# Antibody Fv against the RNase P protein component: what each edit does

The target is the ribonuclease P protein component from an unclassified member of the Nitrosomonadales; the sequence may be one domain of it. This small protein partners the RNA subunit of ribonuclease P, which trims the leaders from precursor tRNAs. The binder is an antibody Fv, with a heavy (HC) and a light (LC) variable domain. Every structure and outcome below is a computer prediction; no binding was measured in an assay.

Target sequence: MQNKEYKLLNADDFSSVFNFRKRLSSEHIFLHYAPNALGHFRIGFVVAKKMEKKAVRRNYIRRSIREVIKREIDKSLSVDIVFRVKKTYYRPDFKLIKRELIDLLERIKM

Starting binder, HC then LC: VH: EVQLQESGPSLVKPSQTLSLTCSVTGDSVSSVHWSWIRKFPGNKLEYMGYITNNGLTAYHPSLKSRISITRDTSKNQYYLQLNSVTTEDTATYYCASPGENVWGAGTTVTVSS VL: DIVLTQSPATLSVTPGDSVSLSCRASQSVSSYLHWYQQKSHESPRLLIKYANTLVSGIPSRFSGSGSGTDFTLSINSVETEDFGMYFCQQLYSSVITFGGGTKLEIK

This is the structural model for those sequences.
Amino acid sequence: MQNKEYKLLNADDFSSVFNFRKRLSSEHIFLHYAPNALGHFRIGFVVAKKMEKKAVRRNYIRRSIREVIKREIDKSLSVDIVFRVKKTYYRPDFKLIKRELIDLLERIKM
Amino acid sequence: EVQLQESGPSLVKPSQTLSLTCSVTGDSVSSVHWSWIRKFPGNKLEYMGYITNNGLTAYHPSLKSRISITRDTSKNQYYLQLNSVTTEDTATYYCASPGENVWGAGTTVTVSS
Amino acid sequence: DIVLTQSPATLSVTPGDSVSLSCRASQSVSSYLHWYQQKSHESPRLLIKYANTLVSGIPSRFSGSGSGTDFTLSINSVETEDFGMYFCQQLYSSVITFGGGTKLEIK
Repeated sequence: MQNKEYKLLNADDFSSVFNFRKRLSSEHIFLHYAPNALGHFRIGFVVAKKMEKKAVRRNYIRRSIREVIKREIDKSLSVDIVFRVKKTYYRPDFKLIKRELIDLLERIKM
Repeated sequence: EVQLQESGPSLVKPSQTLSLTCSVTGDSVSSVHWSWIRKFPGNKLEYMGYITNNGLTAYHPSLKSRISITRDTSKNQYYLQLNSVTTEDTATYYCASPGENVWGAGTTVTVSS
Repeated sequence: DIVLTQSPATLSVTPGDSVSLSCRASQSVSSYLHWYQQKSHESPRLLIKYANTLVSGIPSRFSGSGSGTDFTLSINSVETEDFGMYFCQQLYSSVITFGGGTKLEIK
């Protein structure tokens, strides 16, 4: 997930996804999405400072989501996705977060 | 090799619905989206919209209230429906996967009384 | 939606001339811009993918450059078969758009 072509990069990218008004929810994550014509996904993150004050913790949250997505997403899924964290979490929660993310990804398809 | 063929009426009256079919034949295409594009008199192109292989659609904003793109995967066909047409919808309509350079030959639709 | 403005609208040249066609986007599209050619009575043909990648089978006299908002299609030593319409197309946003086109015609 290090390649620039798999990332949403700027505010216009994020706005385009939010303006499509498709959202899925789990306990810890809102998943916003919009179709694209690229033949692959692009992802971005919103981890607000009010949700998690420590930068090292926000970085952990971003990395933990990227790790799951790298392993579980169909690379040919032609959507833009923003993961917006609604509730902070810690390393012991990882199995729960992984299940939440897999369920959210499956629900994109209808 | 993949071939696309548009079919449907060549003449539609104002206020009616334009319905076109795109039939796909040949070898498989590794496209993740299928599109409708039209060319107006005066050689302007409009990307009307597309449907992804998982059923998500995106449409040009000027058409959003009137357009529907659907697919029947069992027939390997894609459809355009454009409601409430006017003479401004007179154009040549293409079904395509443009990024793979796969285009139908186009079908000219005239909207007239 | 993202507006693509092509200039000039018409370009009159003699075979052998080298030309540049401009496409300007209303916001950044990164490198997600394609170029198409359409000759009379034909379907469009893809020339350049992702701003600068020449499509297999397209003559090397065609090239693309640019990123962000400013893009250029160049034709080095125009040939008689090159006359026709040229369109840029962005696929950066969910809503795909074309430019208004440039007509390349014989002087």

Residues are numbered sequentially along each chain shown, not by an antibody scheme.

The site mixes surfaces. Target Tyr33, Pro35, Ala37 and Leu38 offer greasy or aromatic contacts, Asp12 and Asp13 bring negative charge, and Arg42 is positive. In the starting model, HC Tyr50 sits against target Asn36 and Ala37, HC His33 against Ala37, and HC Leu56 against Tyr33. LC Tyr32 and Leu91 cover Leu38, LC Ile96 meets Ala37, LC Tyr92 hydrogen-bonds to Asp13, and LC Ser94 hydrogen-bonds to the backbone of Pro35. This is the first template; each trial is compared with the best design so far.

## Trial 1: HC leucine 56 to isoleucine, LC glutamine 27 to glutamate, LC tyrosine 92 to asparagine

Regarding the target, the variant with these three edits is predicted to be a far worse binder than the template, which stays unchanged. HC Leu56 had covered target Tyr33, LC Gln27 had grazed Asp12, and LC Tyr92 had held Asp13 while its backbone bonded to Arg42. The variant has no reliable bound model, so its new contacts can't be read. Glutamate's negative charge near Asp12 may contribute, but the three edits can't be separated.

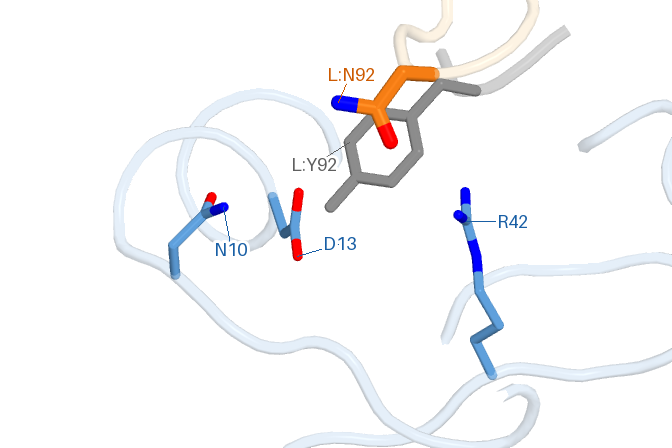
Close-up of LC tyrosine 92 to asparagine, laid onto the earlier design's pose, with the old side chain gray, the new one orange and target Asn10, Asp13 and Arg42 blue. Dashes in these pictures mark polar contacts in a single prediction; the discussion ignores those that don't recur across predictions.

## Trial 2: HC tyrosine 50 to proline, LC tyrosine 32 to asparagine, LC tyrosine 50 to alanine

For this triple variant, the predicted affinity change is a large loss, and the template stands. HC Tyr50 had lain on target Asn36 and Ala37, and LC Tyr32 on Leu38, with LC Tyr50 just reaching Leu38. The model no longer places the binder with confidence. Losing three aromatic rings at once probably hurts, though which matters most is unknown.

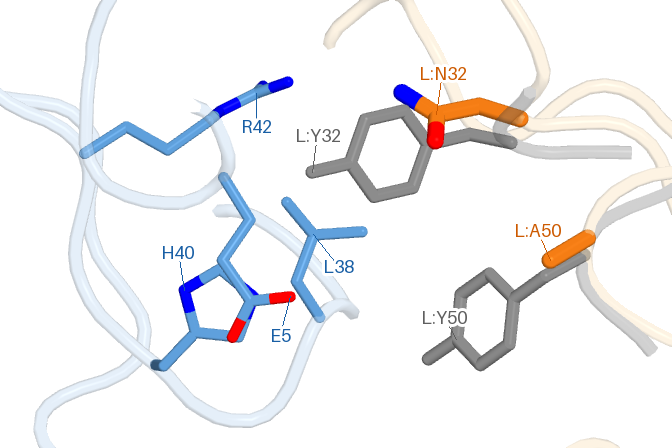
Close-up of LC tyrosine 32 to asparagine and LC tyrosine 50 to alanine, laid onto the earlier design's pose, with target Glu5, Leu38, His40 and Arg42.

## Trial 3: HC tyrosine 50 to glycine, LC tyrosine 92 to tryptophan

Summary for HC tyrosine 50 to glycine with LC tyrosine 92 to tryptophan: a large predicted setback, so neither edit is kept. Glycine has no side chain to cover target Asn36 and Ala37, which is a plausible reason. Tryptophan stays aromatic but lacks tyrosine's hydroxyl, and tyrosine had hydrogen-bonded to Asp13. Without a dependable pose, the two effects stay tangled.

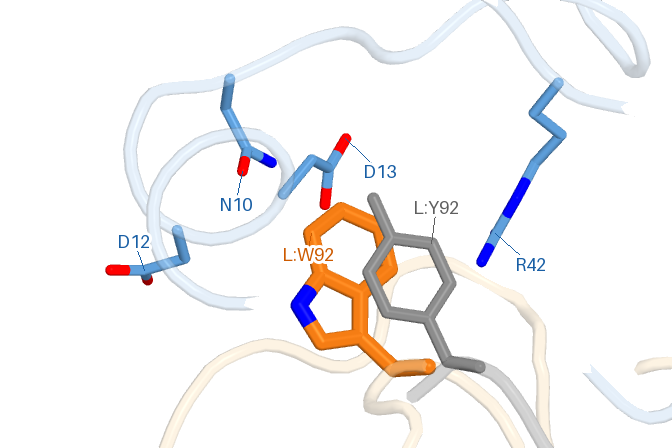
Close-up of LC tyrosine 92 to tryptophan, laid onto the earlier design's pose, with target Asn10, Asp12, Asp13 and Arg42.

## Trial 4: HC tyrosine 50 to lysine, HC threonine 57 to arginine

Introducing HC tyrosine 50 to lysine and HC threonine 57 to arginine is expected to lower binding to the target sharply; the template is retained. Tyrosine had covered target Asn36 and Ala37, while Thr57 only brushed Phe20 and Pro35. Both edits put positive charge near largely uncharged surface, a likely poor match. The bound arrangement is too uncertain to show where the new side chains go.

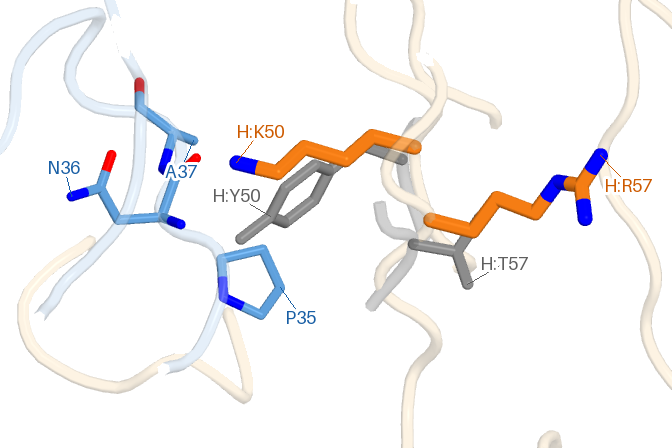
Close-up of HC tyrosine 50 to lysine and HC threonine 57 to arginine, laid onto the earlier design's pose, with target Pro35, Asn36 and Ala37.

## Trial 5: HC tyrosine 50 to threonine, LC tyrosine 92 to threonine

Regarding the target, the variant with threonine at both positions is predicted to be a far worse binder than the template, which carries on as before. The tyrosines had covered target Asn36 and Ala37 from HC and Asp13 from LC. Threonine keeps a hydroxyl but is much smaller and has no ring, so lost contact area is a reasonable suspect. Again, no trustworthy interface emerges.

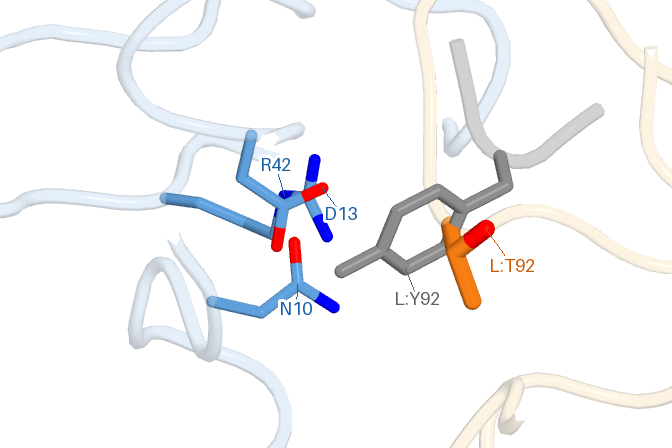
Close-up of LC tyrosine 92 to threonine, with target Asn10, Asp13 and Arg42.

## Trial 6: LC tyrosine 32 to threonine, LC tyrosine 92 to arginine

For this pair, the predicted affinity change is a loss, and the template holds. Here the contacts are readable. Arg92 forms salt bridges with target Asp12 and Asp13, hydrogen-bonds to Asn10, and keeps the backbone bond to Arg42. Meanwhile Thr32 gives up tyrosine's contact with Leu38 and only grazes Arg42. That lost nonpolar contact may outweigh the added charge pairing, but the pair isn't separated.

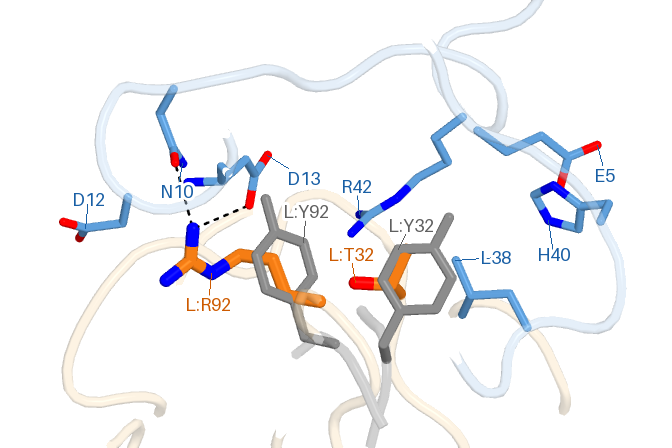
Close-up of LC tyrosine 92 to arginine and LC tyrosine 32 to threonine, with target Glu5, Asn10, Asp12, Asp13, Leu38, His40 and Arg42.

## Trial 7: HC threonine 52 to serine, LC serine 94 to glycine

Summary for HC threonine 52 to serine with LC serine 94 to glycine: a large predicted setback, and both edits are dropped. Ser94 had used its side chain to hydrogen-bond to the backbone of target Pro35. Glycine can't do that, which may explain part of the fall. Thr52 had only light contact with Pro35, Asn36 and Ser78. The variant's own pose is unresolved.

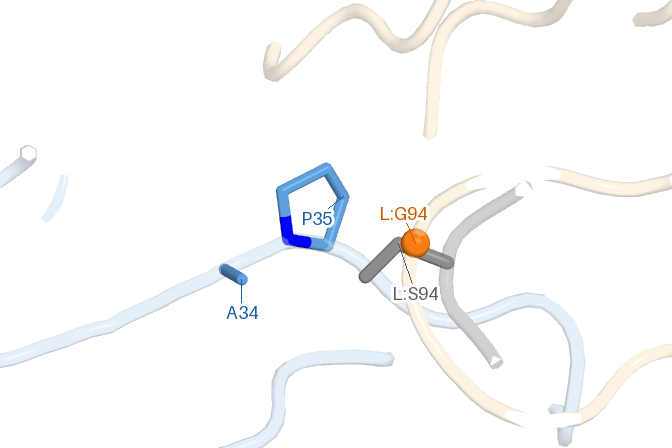
Close-up of LC serine 94 to glycine, with target Ala34 and Pro35.

## Trial 8: HC threonine 52 to valine

Introducing HC threonine 52 to valine is expected to raise binding to the target, and valine enters the template. Threonine's light touch becomes firm contact with target Pro35 and Ser78. Nearby, HC Asn53 now lies on Leu77 and hydrogen-bonds to the backbone of Ser78, while HC Asn54 hydrogen-bonds to the backbone of Ile108. Valine's less polar side chain probably suits Pro35 better. As the only edit, it earns the credit.

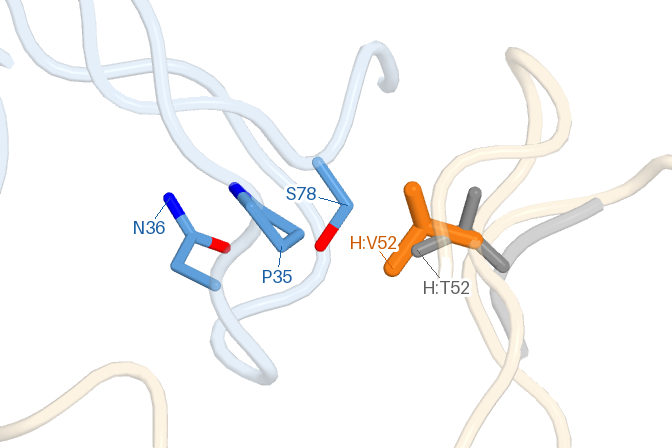
Close-up of HC threonine 52 to valine, with target Pro35, Asn36 and Ser78.

## Trial 9: HC histidine 33 to tyrosine, HC alanine 58 to glycine, HC glycine 99 to leucine

Regarding the target, this triple variant is predicted to be a far worse binder than the template, which keeps its sequence. His33 had met target Ala37, Ala58 had grazed Pro35, and Gly99 had no steady contact. Since the variant can't be placed confidently, the contacts don't explain the drop or identify the edit behind it.

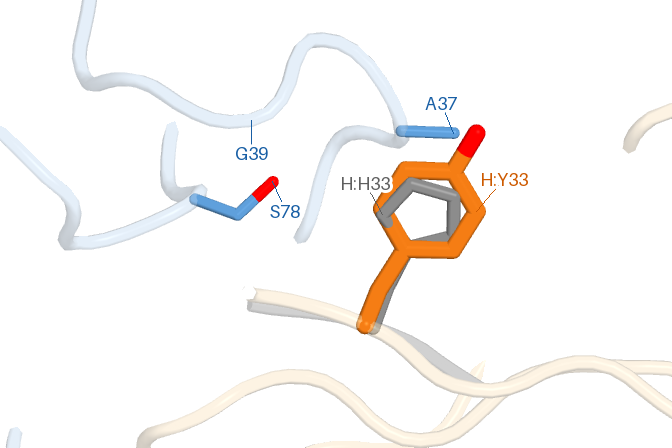
Close-up of HC histidine 33 to tyrosine, with target Ala37, Gly39 and Ser78.

## Trial 10: HC valine 52 to glycine, LC tyrosine 50 to leucine

For this pair, the predicted affinity change is a loss, so Val52 and Tyr50 remain. Gly52 no longer reaches target Pro35 or Ser78, and LC Leu50 loses tyrosine's faint contact with Leu38. HC Asn53 also loses its contact with Leu77 and its hydrogen bonds to the backbones of Ser76 and Ser78. The missing valine side chain is a likely factor, though LC Leu50 may contribute.

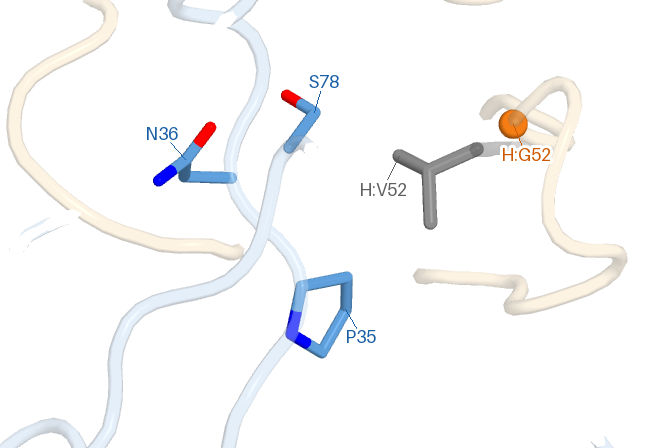
Close-up of HC valine 52 to glycine, with target Pro35, Asn36 and Ser78.

## Trial 11: HC leucine 56 to tryptophan, LC leucine 91 to tyrosine

Summary for HC leucine 56 to tryptophan with LC leucine 91 to tyrosine: a large predicted setback, leaving the template as it was. HC Leu56 had nestled among target Phe20, Lys22, Tyr33 and Pro35, and LC Leu91 had covered Leu38. Both replacements are bulkier, so crowding is possible, but there is no reliable pose to confirm it.

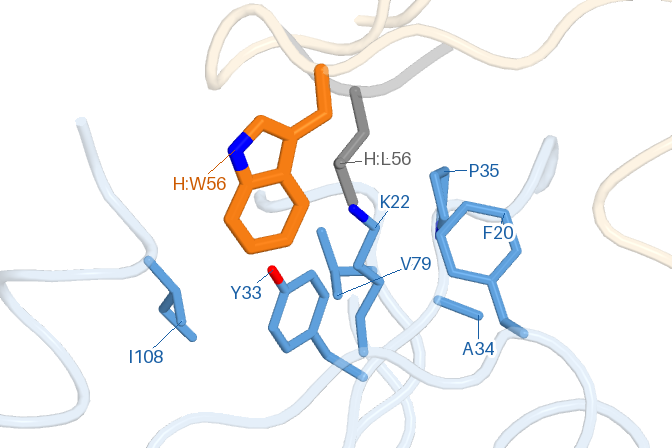
Close-up of HC leucine 56 to tryptophan, with target Phe20, Lys22, Tyr33, Ala34, Pro35, Val79 and Ile108.

## Trial 12: HC valine 32 to threonine, HC histidine 33 to tyrosine, LC leucine 91 to proline

Introducing these three edits is expected to leave binding to the target about the same, and none is carried forward. Tyr33 touches target Ala37, Leu38, Gly39 and Ser78 and hydrogen-bonds to the backbone of Ala37. Thr32 keeps Gly39 and adds Ser76. LC Pro91, however, only skims Ala37 and Leu38, where leucine had sat firmly on Leu38. Gains on HC may be offsetting a loss on LC.

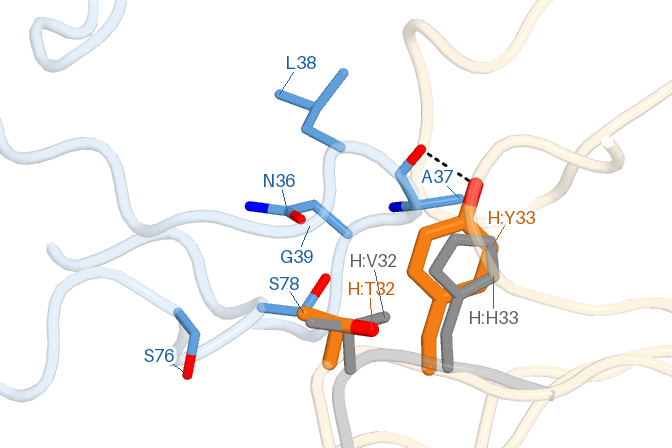
Close-up of HC histidine 33 to tyrosine and HC valine 32 to threonine, with target Asn36, Ala37, Leu38, Gly39, Ser76 and Ser78.

## Trial 13: HC valine 32 to histidine, HC histidine 33 to phenylalanine, HC proline 98 to alanine

Regarding the target, this variant is predicted to be a far worse binder than the template, which is unchanged. Phe33 still covers target Ala37, but His32 loses valine's contact with Gly39, and HC Tyr50 comes off Ala37. LC Leu91 gains Ala37, while position 98 touches nothing steadily before or after. These modest shifts don't fully explain so large a drop.

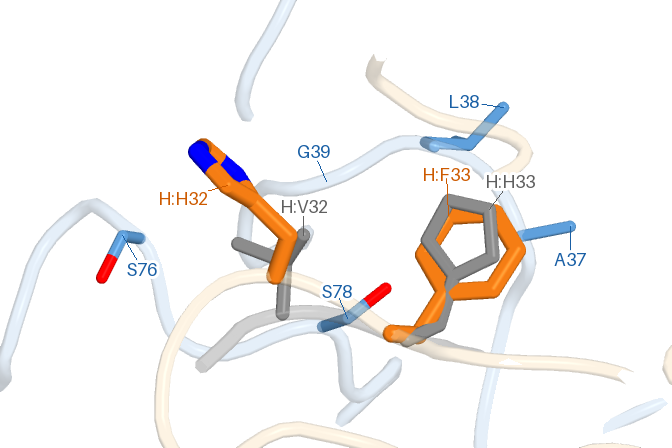
Close-up of HC histidine 33 to phenylalanine and HC valine 32 to histidine, with target Ala37, Leu38, Gly39, Ser76 and Ser78.

## Trial 14: HC glutamate 100 to asparagine, LC serine 93 to threonine

For this pair, the predicted affinity change is a gain, and both edits join the template. LC Thr93 now rests on target Ser16, which serine didn't reach steadily; threonine's extra methyl group may help. LC Ser94 also gains contact with Pro35. HC position 100 has no steady target contact in either form, so its share of the gain is unknown.

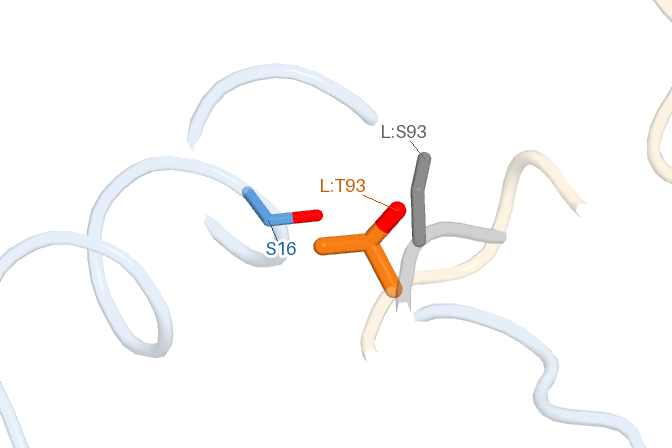
Close-up of LC serine 93 to threonine, with target Ser16.

## Trial 15: HC valine 32 to asparagine, LC tyrosine 32 to glutamine

Summary for HC valine 32 to asparagine with LC tyrosine 32 to glutamine: a predicted setback, and the template keeps both original residues. HC Asn32 loses target Gly39, and LC Gln32 merely grazes Leu38 and Arg42 where tyrosine had covered Leu38. Swapping a ring for a polar chain beside Leu38 is a plausible cause, though the HC edit may share it.

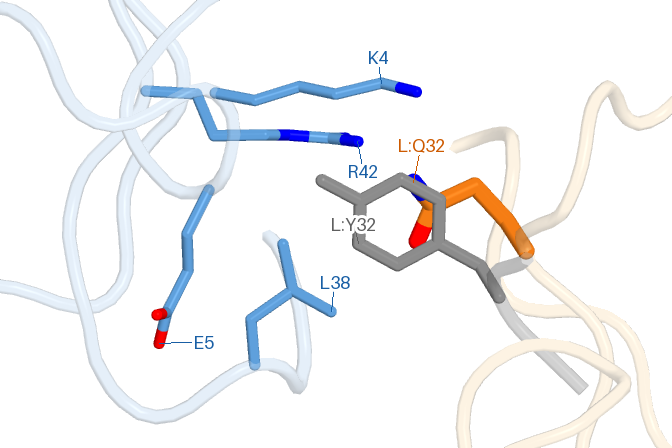
Close-up of LC tyrosine 32 to glutamine, with target Lys4, Glu5, Leu38 and Arg42.

## Trial 16: HC valine 32 to threonine, HC histidine 33 to tyrosine, HC asparagine 54 to isoleucine

Introducing these three edits is expected to raise binding to the target, and all three enter the template. Tyr33 keeps histidine's hydrogen bond to the backbone of target Ala37 and extends contact to Leu38 and Gly39, while Thr32 only grazes Gly39. Ile54 gives up asparagine's hydrogen bond to the backbone of Ile108 but covers Tyr33, Val79, Ile108 and Lys109. Its nonpolar side chain probably suits that patch, though the gain belongs to the trio.

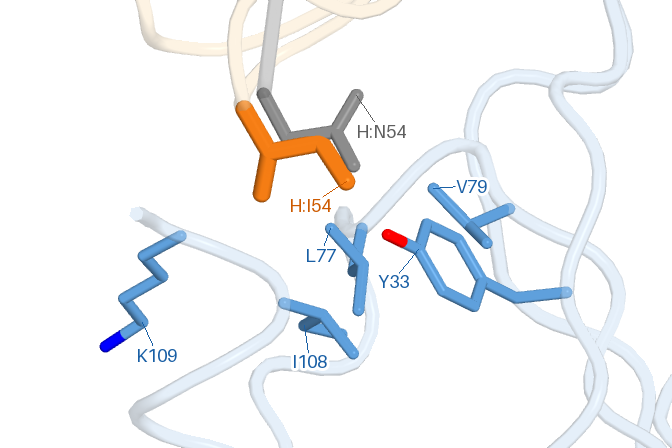
Close-up of HC asparagine 54 to isoleucine, with target Tyr33, Leu77, Val79, Ile108 and Lys109.

## The best design

The template after Trial 16 is the overall best, predicted to bind far better than the start. It combines HC Thr32, Tyr33, Val52, Ile54 and Asn100 with LC Thr93, and its modelled interface is confident.

Final binder, HC then LC: VH: EVQLQESGPSLVKPSQTLSLTCSVTGDSVSSTYWSWIRKFPGNKLEYMGYIVNIGLTAYHPSLKSRISITRDTSKNQYYLQLNSVTTEDTATYYCASPGNNVWGAGTTVTVSS VL: DIVLTQSPATLSVTPGDSVSLSCRASQSVSSYLHWYQQKSHESPRLLIKYANTLVSGIPSRFSGSGSGTDFTLSINSVETEDFGMYFCQQLYTSVITFGGGTKLEIK

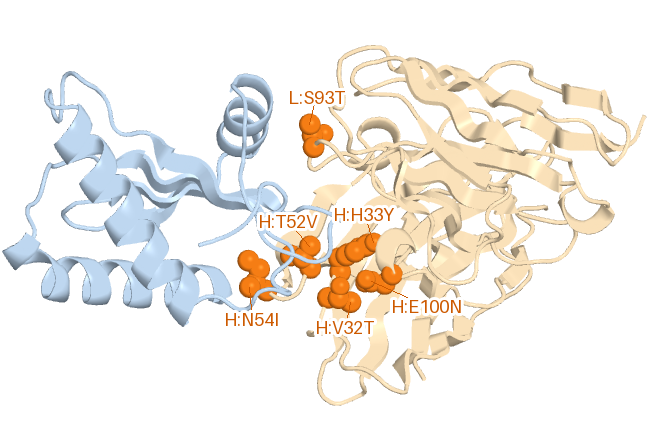
The whole final complex, with the target pale blue, the binder pale orange and the side chains that differ from the start shown as orange spheres.

## What this target wants from a binder

The predictions favor a nonpolar HC surface over target Pro35, Tyr33 and Ile108. Valine at HC 52 has the clearest support, since it was tested alone. Leucine at HC 56 and isoleucine at HC 54 fit the same pattern, with isoleucine's benefit seen only alongside other edits. HC Asn53 adds hydrogen bonds to the backbones of Ser76 and Ser78.

Around Ala37, keep tyrosine at HC 50: proline, glycine, lysine and threonine all came with large predicted losses, though always beside another edit. Tyrosine at HC 33 looks promising, but its results depend on its companions. At HC 32, threonine is tolerated, while histidine and asparagine appeared only in weaker variants.

On LC, the predictions favor an aromatic tyrosine at 32 and a leucine at 91 against Leu38. Tyrosine at 92 can bond to Asn10 and Asp13; even arginine, with its salt bridges, came in a weaker pair. Keep serine at 94 for the backbone of Pro35, and consider threonine at 93 to reach Ser16.

What to avoid, then, is trimming the tyrosines, placing charge at HC 50, or emptying HC 52. Most of these warnings come from combined edits, so single changes would be the best next check.